# Editing a nanobody against a CinA C-terminal domain-containing protein

The target is a CinA C-terminal domain-containing protein from Bacteroidota.

Target sequence: MKNYEHIGYCRNDWEKIAAIMIKRKETIAVAESVTAGLLQFCLSLTTNASKFFQGGITAFNLGQKARHLLVEPIQAETDNCVSEFTAAAMALEVCRMFSSQWGIGVTGYASPVPESRNAIFCYYAIVKNQCLIKKGKISFGKKIKDLLPQQYYTEAICTQLLRILHK

Starting nanobody, numbered sequentially along the chain: QVQLVETGGGLVQPGGSLRLSCTASGFTIRRYILTWYRQAPGKQRELVAVILGDDDKTNYTDSVRGRFTISRDNTKNMVYLQMNSLKPEDTAVYYCNVLHSGSWGQGTQVTVSS

The predicted pose of the binder on its target:
């Protein structure tokens, strides 16, 4: 596709994020589970991405989150790695892994499952320099048309990050 | 330099209580994610409690839930761990830290024995 609008991707806000971070000489890395690399993909498409995007990791189960992102296994098992604490831990460690000032962690559900009582949502965290800047929960429901949960989460996180950067 | 110093450990009988304190210097603890860890002899260091930076939400490992309470005082730049209903298995060196920091202080020894 010549244009990513067919997959529900809006590029304009990611380009604004890129421009601001490049001007400030700041870098970002992302740790994903439920978004499955889509945050990394969106960041990679920006103009001059290599000047600010350090990289990312997708860790799709508890063992990989514990191994690579220092998520504590015993605590994470009780909520299936879906909590604000897990997202924050992922965001912190990805900063260290990729030597970035900013980190994003996201963990959640993209399909109805018994563990979530069939609810579809994620938790995310945005950190800067070891400080928790923002955390939240993004719920997905029938009112959201023409987007997969992963796309919706990625757009919502983009909006929050851009809002933080404009302050 | 960034420093976290733990105090308040000691010898206590089963069922007793202790309050651990952690004094931070070289930075302000506001917005940092703060933790208590412990390490028993011959075991790996384990997370005990965590407090988030902006809204002070807390979480605990299952073995201490309901008995231990993490808190902070941003104005005094201090972190606390209130430990109640102590058991022999709580015997360990306790460490305060910023989550995922690579640096550890000396810790404070807690010994629970009859």

All structures and changes in binding described here are computed predictions, not laboratory measurements.

## 1. K to N at position 57

In the presence of K to N at position 57, in the binder's CDR2, predicted binding appears greatly diminished. The lysine packs against target E84 and forms a salt bridge with it, despite lying near the like charge of target K135. Asparagine is shorter and neutral, and the variant cannot be placed reliably on the target, which suggests that the charge pair matters. The starting design remains the template, the best design so far, on which each edit is made.

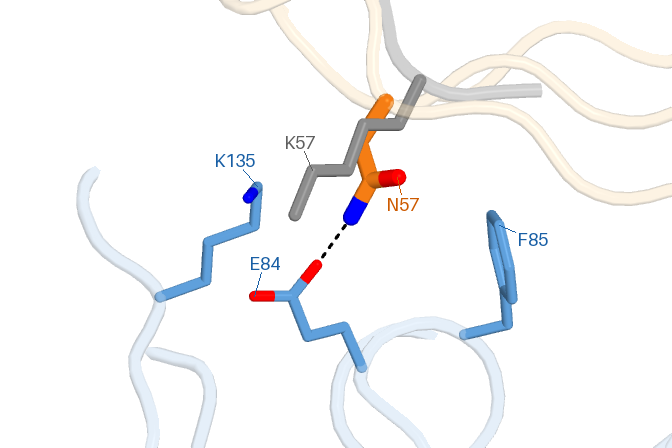
K to N at position 57 beside target E84, F85 and K135, with the old side chain gray, the new one orange and target residues blue. These views use one predicted model apiece and draw its polar contacts as dashes; the description keeps to bonds found in a majority of the models.

## 2. N to S at position 59

With N to S at position 59 in CDR2, the variant's predicted affinity decreases. Both side chains hydrogen-bond to target Q75 and rest against target F85, and binder R31 even gains a hydrogen bond to the backbone of target I133. The contacts do not explain the loss.

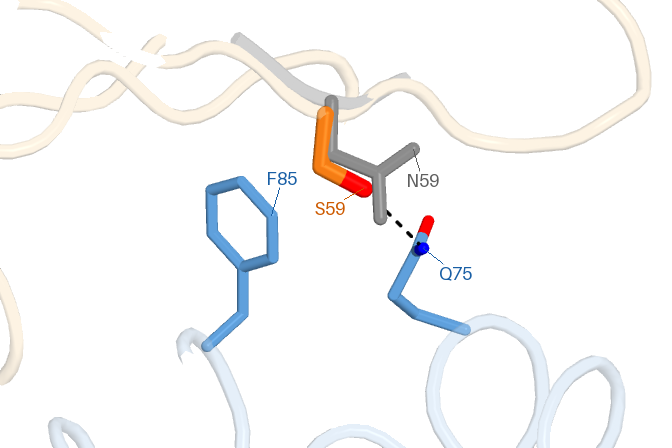
N to S at position 59, with target Q75 and F85.

## 3. Y to P at position 32

Y to P at position 32 in CDR1 is predicted to make a much looser binder than the template. The tyrosine lies against target Q130 and C131, whereas the proline variant has no dependable binding arrangement. Proline restricts the backbone and may distort the loop where neighbouring binder R31 pairs with the target strand at L132.

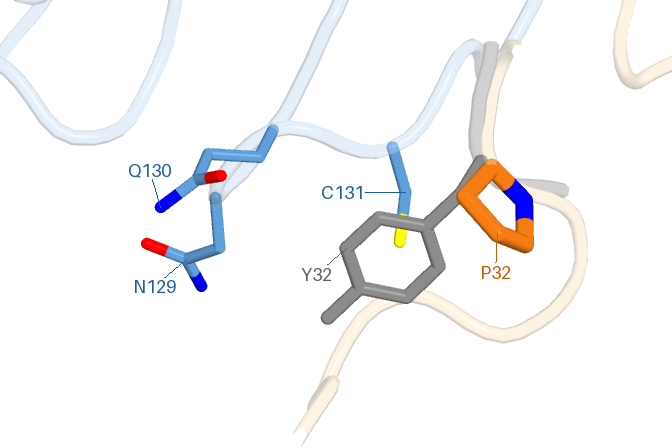
Y to P at position 32, overlaid on the template's pose, with target N129, Q130 and C131.

## 4. H to I at position 100

There is reason to expect that H to I at position 100 in CDR3 makes binding much weaker. The histidine hydrogen-bonds to the backbone of target L70 and touches target L70 and A89. Isoleucine's branched, nonpolar side chain cannot supply that bond, and no convincing complex emerges. Both shape and polarity may contribute.

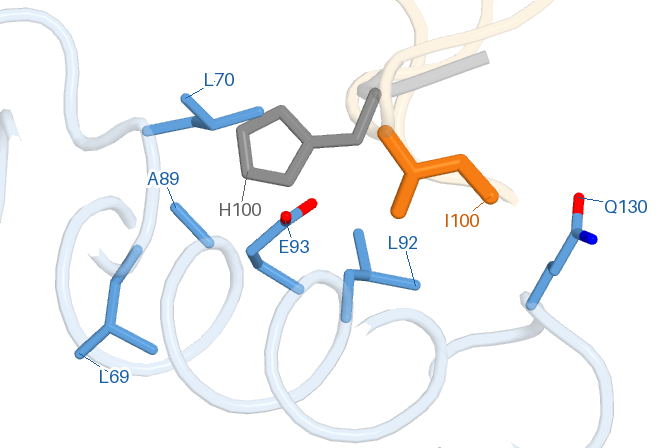
H to I at position 100, with target L70, A89, L92 and E93.

## 5. Y to F at position 32

Carrying Y to F at position 32, the binder is predicted to bind like the template. Phenylalanine preserves the packing against target Q130 and C131, so the tyrosine hydroxyl seems to add little. The edit is not carried forward.

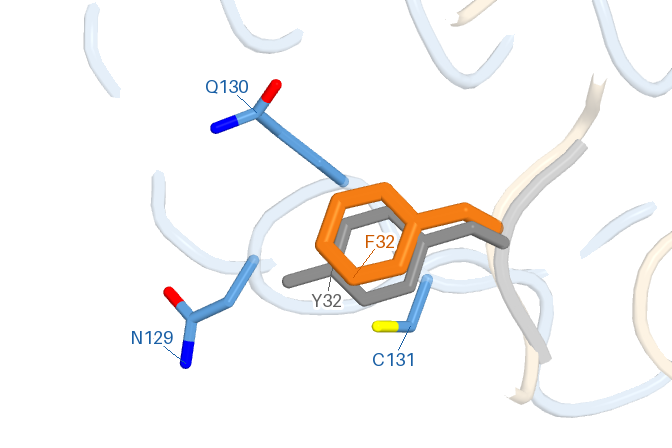
Y to F at position 32, with target N129, Q130 and C131.

## 6. L to P at position 52

In the presence of L to P at position 52 in CDR2, modelled binding appears sharply diminished. The leucine spans a target helix and strand, touching E84 and F85 on the first and L132 and K135 on the second. With proline, the binder's placement becomes uncertain, plausibly because the small ring covers less of this patch and constrains the backbone.

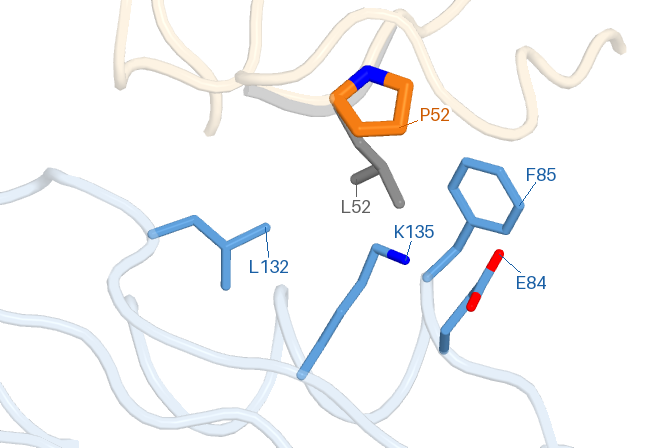
L to P at position 52, overlaid on the template's pose, with target E84, F85, L132 and K135.

## 7. K to Y at position 57

With K to Y at position 57, the variant's predicted affinity falls steeply. Tyrosine offers bulk but cannot replace the salt bridge to target E84, and the variant finds no well-defined position on the target. Together with round 1, this points to a need for lysine's positive charge and flexible reach.

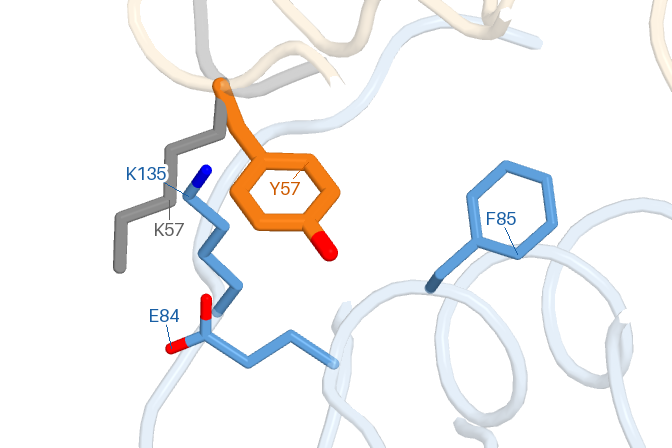
K to Y at position 57, with target E84, F85 and K135.

## 8. H to T at position 100

H to T at position 100 is expected to make a far looser binder than the template. Threonine can form hydrogen bonds, but may be too short to reach the backbone of target L70 as histidine does. The modelled complex is too uncertain to confirm this, although polarity alone appears insufficient.

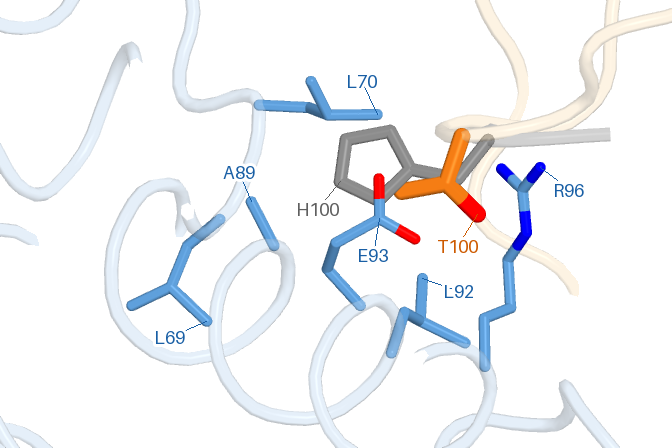
H to T at position 100, with target L70, A89, L92 and E93.

## 9. Y to R at position 32

There is reason to expect that Y to R at position 32 makes binding stronger. Arginine gives up tyrosine's contact with target C131, but stays against target Q130 and adds a hydrogen bond to it. A long side chain tipped with hydrogen-bond donors probably suits this glutamine better than either aromatic ring. Binder R31 also gains a bond to the backbone of target I133, though the same gain accompanies a poorer result in round 2. This variant becomes the template.

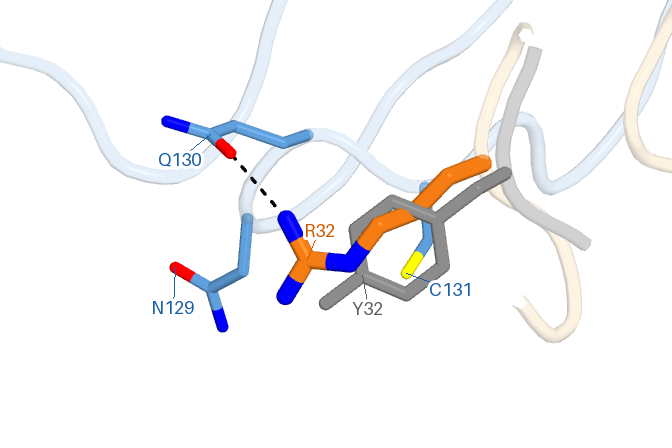
Y to R at position 32, with target N129, Q130 and C131.

## 10. R to V at position 30

Carrying R to V at position 30 in CDR1, the binder is expected to bind much like the template. Either residue only grazes target C131, which may be why the change in size and charge matters so little. The template keeps R30.

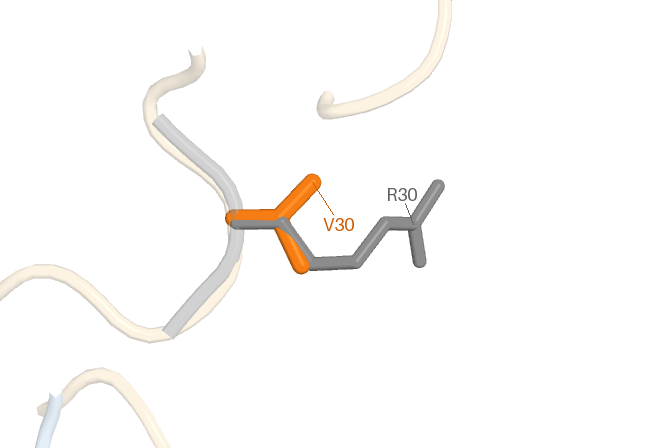
R to V at position 30, with no target residue near enough to show.

## 11. H to Y at position 100

In the presence of H to Y at position 100, computed binding appears greatly diminished. Yet tyrosine extends histidine's contacts, bonding to the target backbone at L69 and V71 as well as L70, and adding target L92 and E93 to its packing. Elsewhere, binder Y37 loses a hydrogen bond to target E72. The larger ring may shift the binder unfavourably, but the contacts do not account for so large a loss.

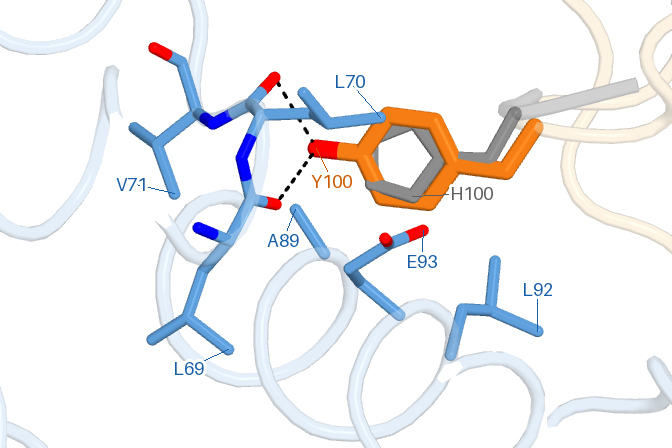
H to Y at position 100, with target L69, L70, V71, A89, L92 and E93.

## 12. H to R at position 100

With H to R at position 100, the variant's predicted affinity decreases. Arginine retains the bond to the backbone of target L70, trades packing against target A89 for L92 and E93, and forms a salt bridge with that glutamate. It also approaches target R96, and repulsion between the two positive charges may outweigh the new attraction.

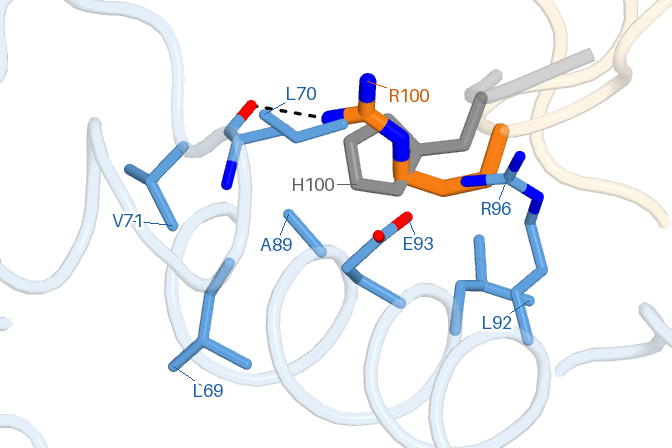
H to R at position 100, with target L70, A89, L92, E93 and R96.

## 13. D to Y at position 54

D to Y at position 54 in CDR2 is predicted to make a much looser binder than the template. The aspartate sits against target L132 and K135 and forms a salt bridge with the lysine. The tyrosine variant yields no trustworthy complex, probably because it removes the negative charge, crowds the strand, or both.

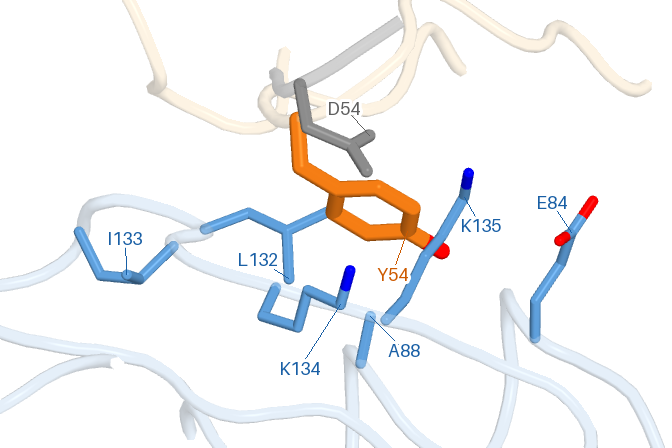
D to Y at position 54, overlaid on the template's pose, with target L132, I133, K134 and K135.

## 14. R to N at position 30

There is reason to expect that R to N at position 30 makes binding neither stronger nor weaker. Like arginine and valine, asparagine merely brushes target C131, consistent with a tolerant position at the rim of the interface. The template is unchanged.

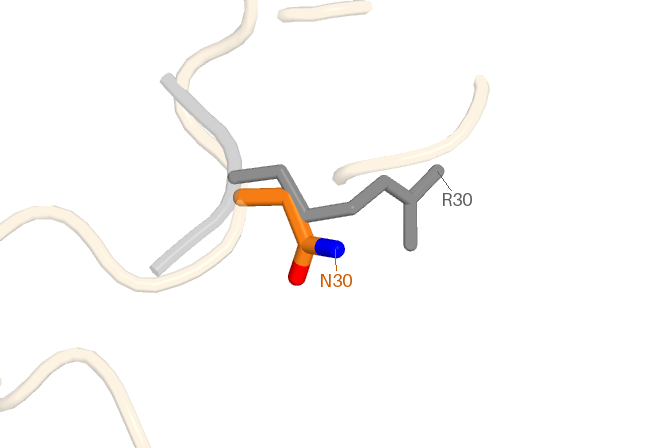
R to N at position 30, with no target residue close enough to appear.

## 15. L to F at position 52

Carrying L to F at position 52, the binder is predicted to bind better than the template. Phenylalanine meets the same target residues as leucine, E84, F85, L132 and K135, but its broad ring may fill the space between helix and strand more fully.

Contacts also shift elsewhere. Binder T35 and framework L47 now rest against target F85, and framework Q44 reaches target I74. Binder Y37 and L47 release target E72, while binder N59 leaves target F85. The benefit may therefore come partly from a reseating of the whole binder. F52 joins R32 in the template.

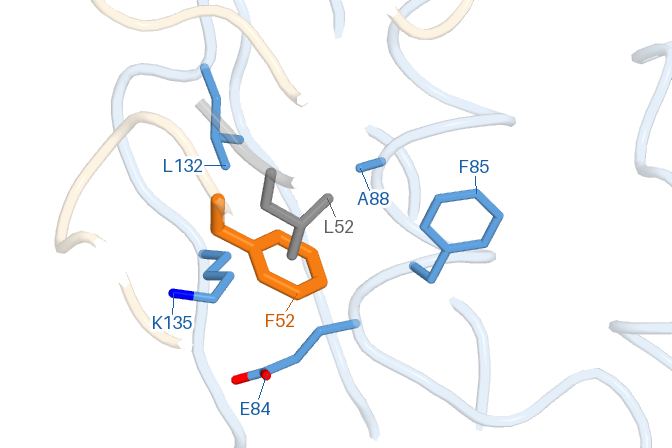
L to F at position 52, with target E84, F85, A88, L132 and K135.

## 16. F to M at position 52

In the presence of F to M at position 52, predicted binding appears diminished. Methionine still touches target F85 and K135, but no longer E84 or L132. Binder T35, Q44 and D54 lose their respective contacts with target F85, I74 and K134. Like charges also draw together, binder D55 with target E84 and binder K57 with target K135. A slender, flexible side chain seems to seat CDR2 less well than the ring, which is retained.

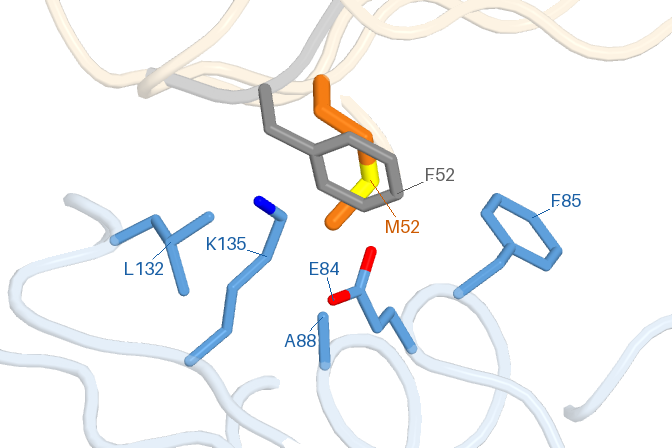
F to M at position 52, with target E84, F85, A88, L132 and K135.

## 17. R to Y at position 32

With R to Y at position 32, which restores the starting residue, the variant's predicted affinity drops sharply. Tyrosine keeps the packing against target Q130 and C131 but lacks the hydrogen bond to the glutamine. Binder R31 loses a bond to the backbone of target L132, and binder T35 and Q44 part from target F85 and I74. New hydrogen bonds from binder H100 to target L70 and R96 do not compensate. Arginine thus appears to remain important alongside F52, and it stays.

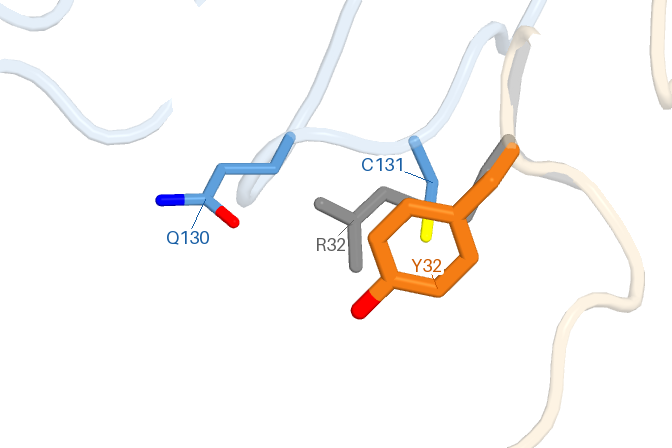
R to Y at position 32, with target Q130 and C131.

## 18. H to F at position 100

H to F at position 100 is expected to make a looser binder than the template. In this template, histidine lies against target L92 and E93 and hydrogen-bonds to the glutamate. Phenylalanine widens the packing to target L70 and A89 but loses the bond, suggesting that extra nonpolar contact is a poor substitute for a compact polar ring. H100 is kept.

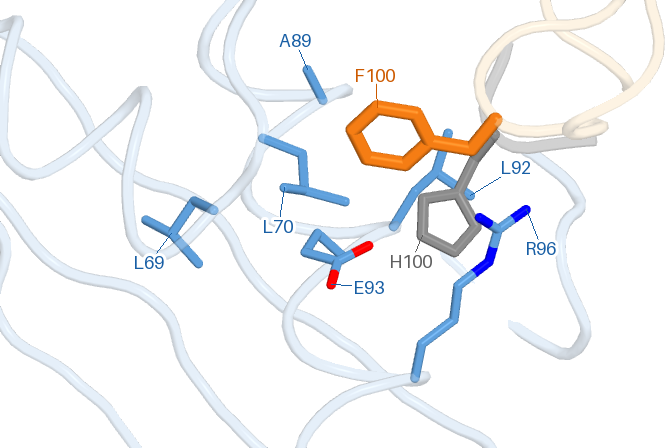
H to F at position 100, with target L70, A89, L92 and E93.

## The resulting design and the target's preferences

The best design carries Y to R at position 32 and L to F at position 52. It is predicted to bind far better than the starting nanobody, and its interface is modelled with confidence.

Final sequence: QVQLVETGGGLVQPGGSLRLSCTASGFTIRRRILTWYRQAPGKQRELVAVIFGDDDKTNYTDSVRGRFTISRDNTKNMVYLQMNSLKPEDTAVYYCNVLHSGSWGQGTQVTVSS

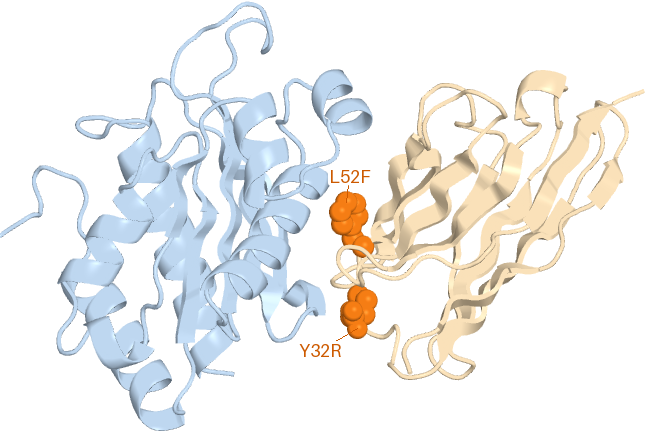
The whole final complex, with the target pale blue, the binder pale orange and the edited side chains R32 and F52 as orange spheres.

The predictions favor a hydrophobic centre bordered by well-matched polar groups. Binder I33, T35, L47, V50, F52 and L99 gather around target F85, with I33 and F52 also reaching target L132. At position 52, phenylalanine is preferred to leucine or methionine.

Along the target strand, the modelled binder uses R31 to hydrogen-bond to the backbone of target L132 and I133, while position 32 does best with an arginine that bonds to target Q130. In CDR2, the predictions favor keeping complementary charges: binder D54, accompanied by D55, opposite target K135, and binder K57 opposite target E84. Histidine at position 100 outperforms every replacement tried, asparagine is preferred to serine at position 59, and position 30 tolerates varied chemistry.

The predictions argue against proline at positions 32 and 52, against neutral replacements at positions 54 and 57, and against enlarging the side chain at position 100 simply to gain contacts.